Nanobody mutations at a helical site on an acyl carrier protein

A leucine near the start of a helix, ringed by aromatic side chains from the starting nanobody, marks this site on an acyl carrier protein from Bacteroidales. The helix leads on to acidic residues and a loop. None of these binders has been made or assayed, so all structures and binding effects are predictions.

Target: IFTMEINEFIEKFAEVVEVEDASALNADTKFRDLDEWSSLAGLSVITMFDEDFNVELTVAEFRQAVTVGDLYNMLEK

Starting nanobody: EVQLVESGGGQVETGGSLRLSCQASGSYSSISFVAWFRQRPGKEREFVATILMRSGSITYGSSVKGRFTISRDNAKSTVYLQMNSLKPEDTAVYYCYALYSGGRSWGQGTQVTVSS

Computed backbone of the complex, before any changes:
Amino acid sequence: IFTMEINEFIEKFAEVVEVEDASALNADTKFRDLDEWSSLAGLSVITMFDEDFNVELTVAEFRQAVTVGDLYNMLEK
Amino acid sequence: EVQLVESGGGQVETGGSLRLSCQASGSYSSISFVAWFRQRPGKEREFVATILMRSGSITYGSSVKGRFTISRDNAKSTVYLQMNSLKPEDTAVYYCYALYSGGRSWGQGTQVTVSS
């Protein structure tokens, strides 16, 4: 059973995207607006879902997410 | 660790085709995804195509979709980028990138020049 607290997810997300100040992130953060955001960050997030959580996000599903909280909710898809 | 070597670049006329190769050495089976990027003159590196190694899922950048095809040959530890219908705007240094367990690597780059 994969049950993860949202704060733990945010820390993992910040590590994968290489965010300098993870304490500034929360569920409402629009991740594409982060200075660190790039196409590499997006690929790394999709890979994290697949390899760390065994959740296959399609490009279409990933495109639907706007906030870090949206991504967190996709762990239960 | 994984080391990447690109090959297959060169000069070609508009409308032509080239196939780039990205050969991995080391722990090929640990690679999560391989992606192609390019850096056009005076521009930042931009995404071209990727393949997720576990699922086989493929994504293309909008400027190359329908013209470029990414593929792989696991027996040769190689990822390919078939580039068709080339345009002068495709002139760039093309890089492959791999994310793998324990690290990430860029190749050295291979120049593609498309003449008018």

Numbering is sequential along each chain and follows no antibody scheme. Each step mutates the parent, the best nanobody so far, and is compared with it.

Step 1 is L52H in CDR2, where the leucine only grazes target I46. Predicted affinity decreases. The variant has no reliable pose, and so light an original contact does little to explain the loss.

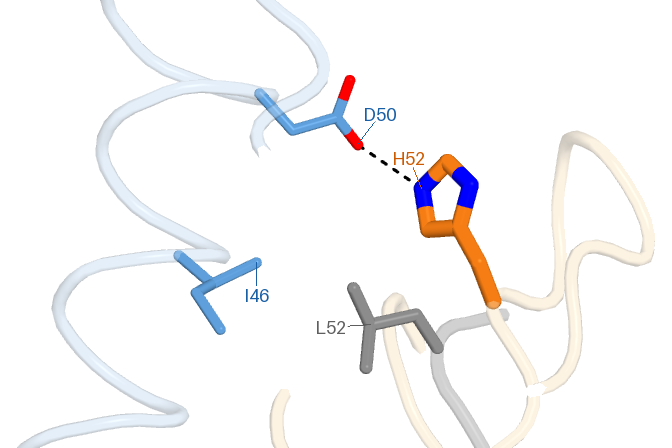
L52H near target I46 and D50, with the old side chain gray, the new one orange and target residues blue. Throughout, dashed lines are the polar contacts of just the one model drawn; the description keeps to bonds found in a majority of the models.

Step 2, F33Y, adds a hydroxyl to a CDR1 ring that packs against target L40 and L43. The variant underperforms in silico. Its placement is uncertain; a longer ring system may simply not fit against the helix.

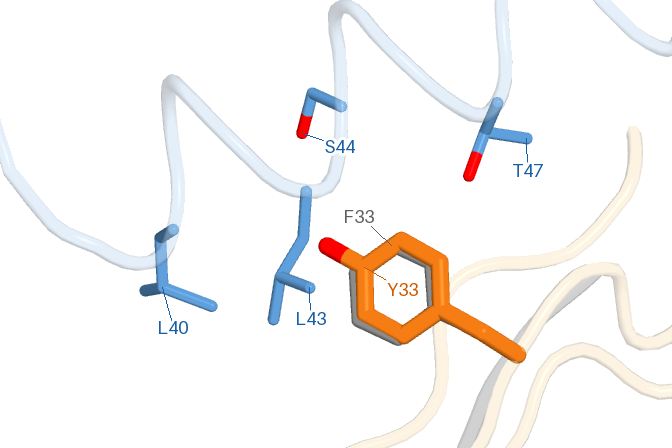
F33Y, overlaid on the parent's pose, with target L40, L43, S44 and T47.

In CDR3, Y97 rests on target L40, and step 3 makes Y97L. Predicted affinity drops, and no dependable pose emerges. Leucine is hydrophobic but may cover L40 less well than a broad, flat ring.

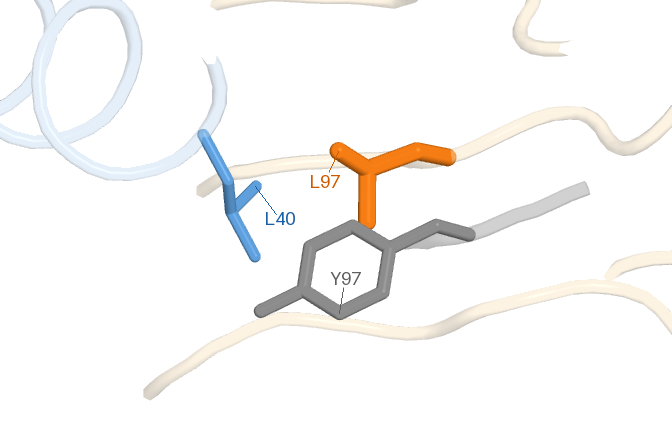
Y97L beside target L40.

Step 4 is R54K in CDR2. The arginine packs against target D50, forms a salt bridge with it, and hydrogen-bonds to its backbone and to target N54. The mutation lowers predicted affinity and leaves the binding mode unresolved. Lysine keeps the charge but offers fewer hydrogen-bond donors, which may matter in this parent.

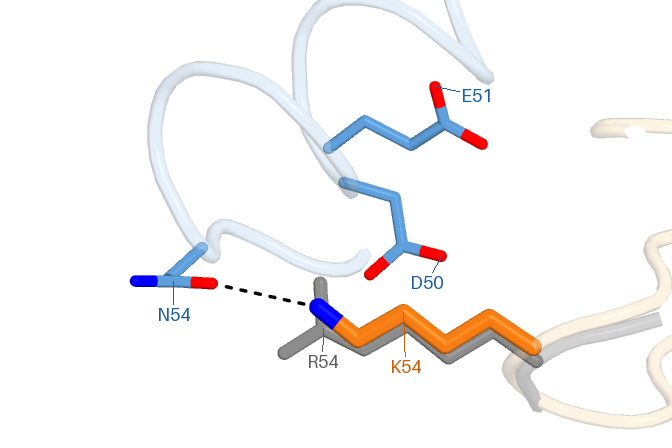
R54K with target D50, E51 and N54.

Step 5, L52Q, replaces the leucine that skims target I46 with a flexible amide. Predicted affinity is essentially unchanged. The nanobody adopts a different pose, with Q52 hydrogen-bonding to the backbone of target L57 and lying against T58. This arrangement offers no evident advantage, and the starting design remains the parent.

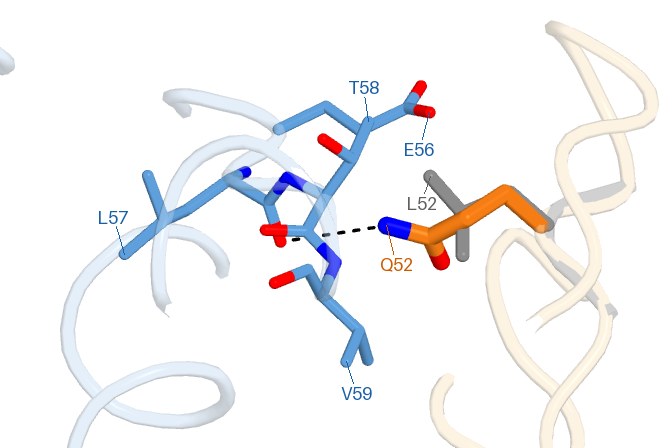
L52Q with target E56, L57, T58 and V59, the parent overlaid on the new pose.

Step 6, F33A, removes the CDR1 ring that lies on target L40 and L43. The variant outperforms the parent in silico and replaces it. A33 packs against target T47, while binder S32, L52 and R54 gain packing on target E51, D50 and N54, respectively. Framework F47 loses touch with target S39. Removing bulk probably lets CDR1 and CDR2 settle closer to the end of the helix.

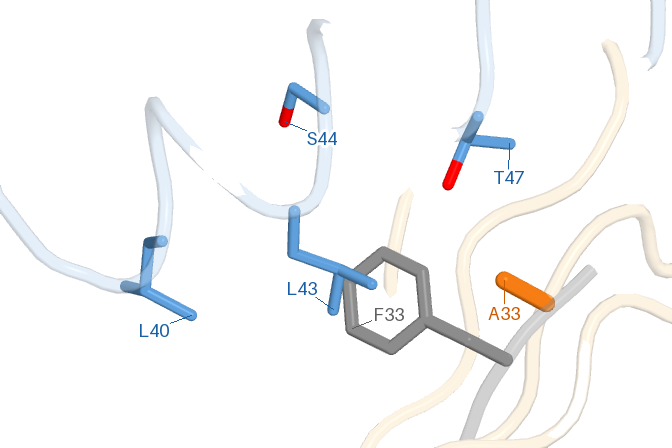
F33A with target L40, L43, S44 and T47.

Step 7 makes R54S, shortening the arginine that now both packs against and hydrogen-bonds to target D50 and N54. Predicted affinity decreases sharply. No trustworthy pose is found, plausibly because serine has neither the reach nor the charge to engage this acidic patch.

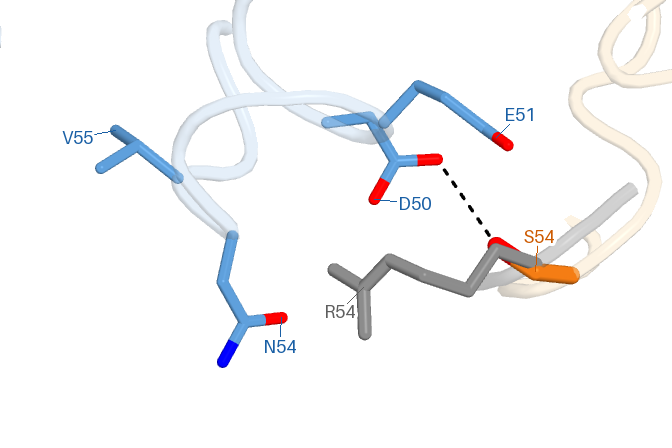
R54S with target D50, E51, N54 and V55.

Step 8 applies R54K to the A33 parent, altering the same contacts with target D50 and N54. Predicted affinity holds level, and the parent stays. K54 keeps only the hydrogen bond to N54, and binder S57 leaves target E56. Unlike in step 4, a long cationic side chain seems sufficient, even without the salt bridge.

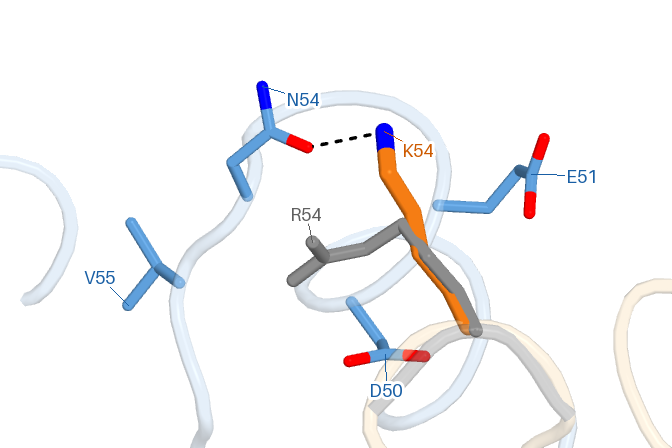
R54K in the A33 background, with target D50, E51, N54 and V55.

Step 9, S55Y, changes a CDR2 serine that hydrogen-bonds to target D50. This variant underperforms in silico. The tyrosine lies against target D50 and E56, but the hydrogen bond disappears, as does the packing of binder A33 on target T47 and of binder L52 and R54 on D50. The ring probably props the loops away from the helix.

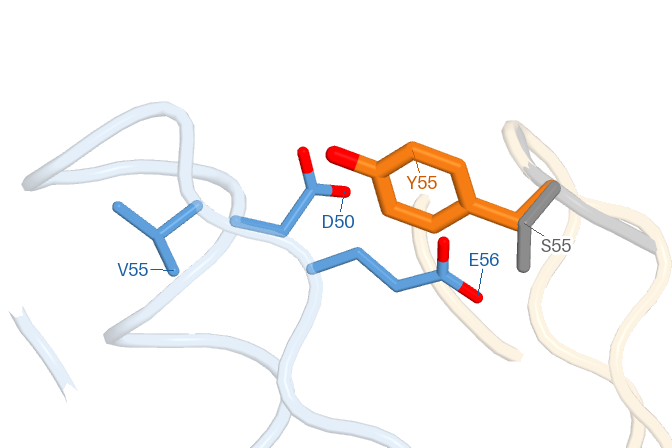
S55Y with target D50, V55 and E56, the parent overlaid on the new pose.

S32 in CDR1 sits against target E51, and step 10 introduces S32N. The result is a decrease in predicted affinity. The complex cannot be placed with confidence; the larger amide may crowd this close approach.

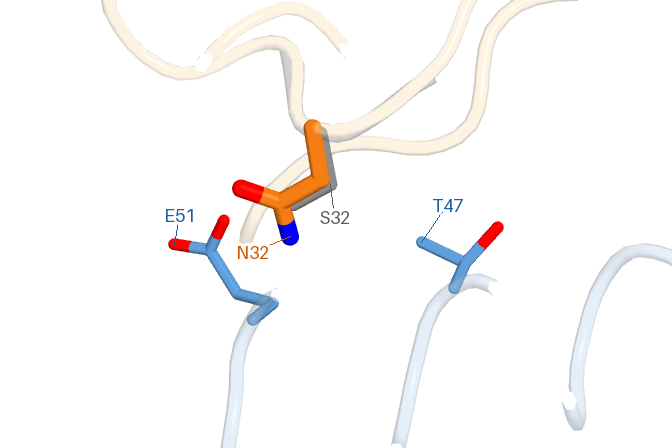
S32N, overlaid on the parent's pose, with target T47 and E51.

Step 11 is L99F in CDR3, where the leucine covers target L43, S44 and T47. The variant performs comparably in silico and is not kept. F99 extends to target L40, and binder F47, L52 and R54 pick up target L43, I46 and E56, respectively. However, binder A33 leaves target T47, while L52 loses its packing and R54 its backbone hydrogen bond at target D50. Gains and losses appear to cancel.

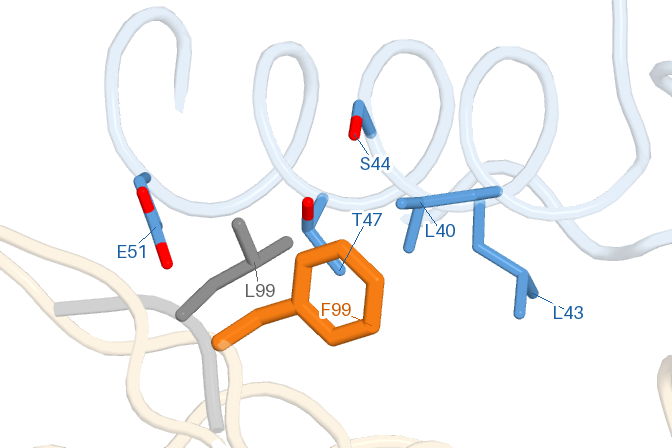
L99F with target L40, L43, S44, T47 and E51.

Step 12, A33V, enlarges the alanine that packs against target T47. Predicted affinity barely moves, so alanine stays. V33 only brushes target L43, I46 and T47. Binder S32 gains a hydrogen bond to target D50 as S55 loses one, and binder L52 shifts from D50 to target I46 and E56. Valine seems small enough to be tolerated but makes no firm contact.

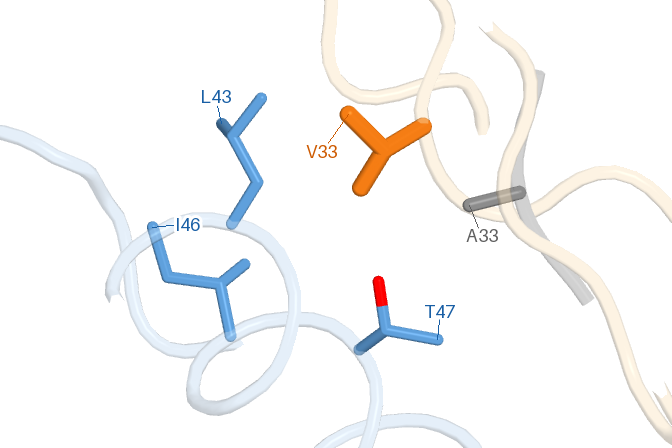
A33V with target L43, I46 and T47.

Step 13, A33S, adds a hydroxyl to that same alanine facing target T47. Predicted affinity increases markedly, and this variant becomes the parent. S33 retains the packing on T47 and hydrogen-bonds to it. Binder S55 gains a backbone hydrogen bond with target D50, although binder S57 and T59 lose their packing on target E56 and V59. Serine likely succeeds by pairing small size with a polar partner for the threonine hydroxyl.

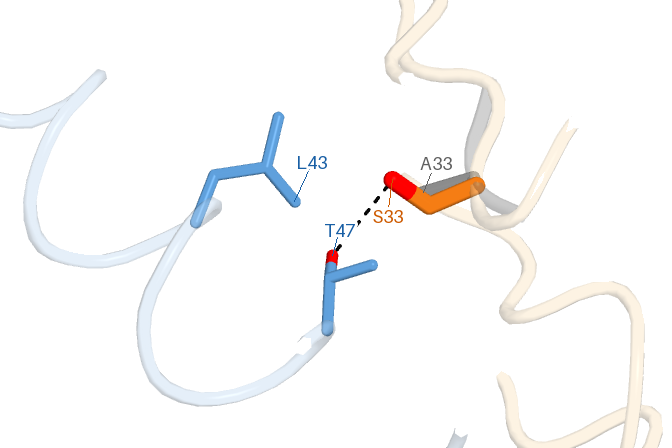
A33S with target L43 and T47.

Step 14 makes T59F in CDR2, where the threonine now has only marginal contact with target V59. The variant outperforms the parent in silico and is carried forward. F59 packs against target I46 and V59, and binder S55 meets target E56, while R104 in CDR3 gives up a hydrogen bond to the backbone of target V16. The ring probably covers hydrophobic surface that threonine cannot reach.

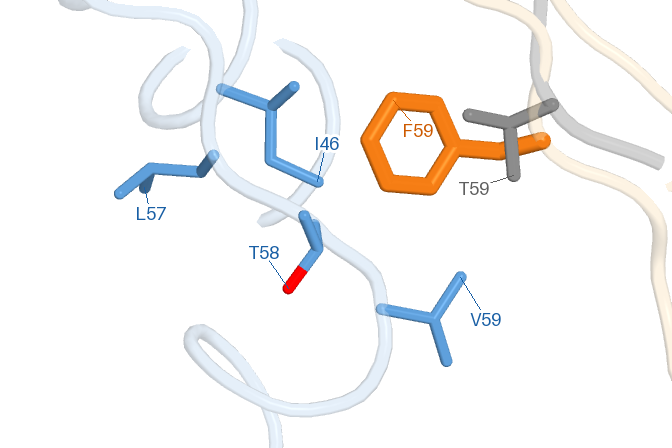
T59F with target I46, L57, T58 and V59.

Step 15, F59K, swaps the ring on target I46 and V59 for a charged chain. Predicted affinity is about the same, and phenylalanine is retained. K59 still packs against both residues and adds a salt bridge to target E56, which binder S55 no longer touches. Reach and nonpolar surface thus seem to matter more than aromaticity.

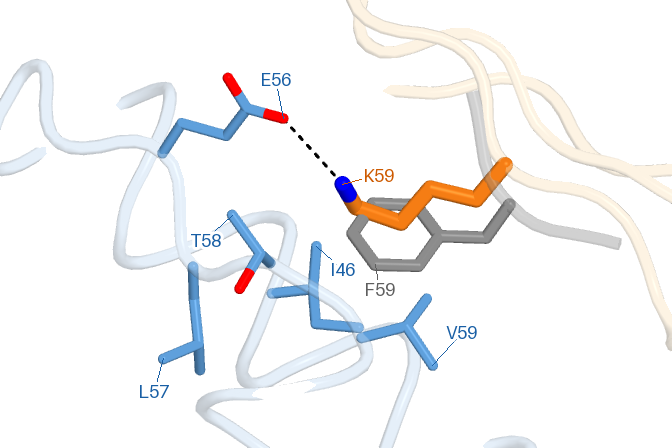
F59K with target I46, E56, L57, T58 and V59.

Step 16 is S32L, at a CDR1 serine that both hydrogen-bonds to and packs against target E51. The variant underperforms by a wide margin in silico. L32 contacts target T47 and E51 but cannot make the side-chain hydrogen bond, and binder R104 regains its bond to the target V16 backbone. A bulky nonpolar group beside a carboxylate is the likely penalty; with S32N, this suggests that size matters as well as polarity.

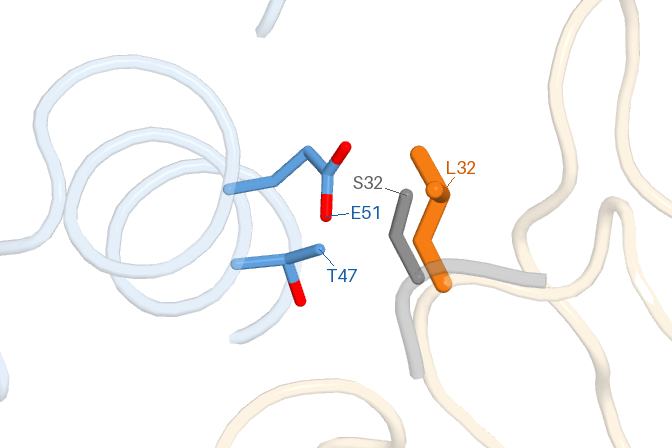
S32L with target T47 and E51.

Step 17 introduces R54K alongside S33 and F59, with the arginine still engaging target D50 and N54. Predicted affinity shows no clear change, and arginine stays. K54 keeps the hydrogen bond to N54 and trades D50 for packing and a backbone hydrogen bond at target E51. Binder S55 adds a hydrogen bond to target E56. These alternative contacts appear to compensate.

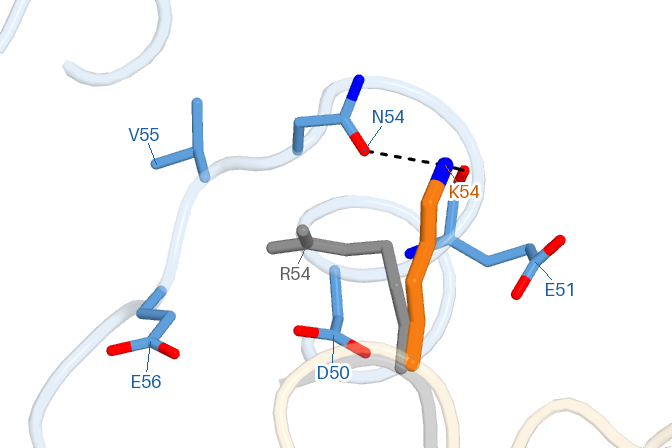
R54K in the S33 and F59 background, with target D50, E51, N54, V55 and E56.

The best design is the step 14 variant, F33S+T59F relative to the start. It far outperforms the starting nanobody in silico, and its interface is modelled with confidence.

Final nanobody: EVQLVESGGGQVETGGSLRLSCQASGSYSSISSVAWFRQRPGKEREFVATILMRSGSIFYGSSVKGRFTISRDNAKSTVYLQMNSLKPEDTAVYYCYALYSGGRSWGQGTQVTVSS

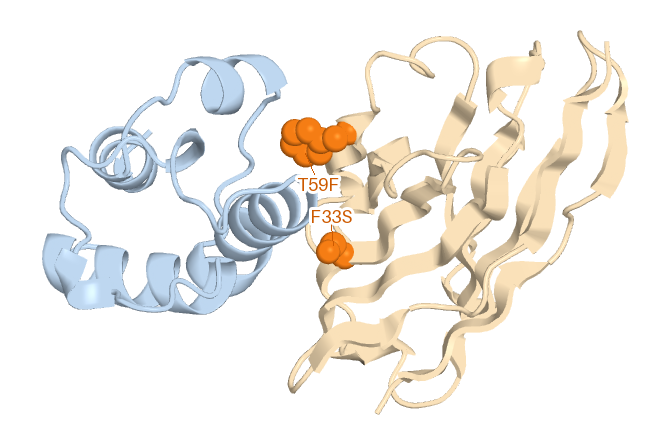
The final complex, with the target pale blue, the nanobody pale orange and the side chains that differ from the start as orange spheres.

The predictions favor a binder that covers the hydrophobic part of the helix and meets its polar end with small hydroxyl side chains. Binder F37, T50, Y97, L99 and W106 cover target L40 and L43 between them. Position 97 prefers tyrosine to leucine, whereas 99 accepts leucine or phenylalanine. Serine is favored at binder positions 33, 32 and 55, where it hydrogen-bonds to target T47, E51 and D50, respectively.

Binder position 54 calls for a long, positive side chain near target D50 and N54; arginine works in every parent, and lysine matches it only in those with a small residue at 33. Position 59 benefits from a side chain long enough to reach target I46 and V59, such as phenylalanine or lysine. Binder L52 packs against target I46 and D50, and R104 keeps a salt bridge to target E18 that no mutation tests directly. The predictions argue against aromatic rings at binder positions 33 and 55, larger residues at 32, histidine at 52 and a short side chain at 54.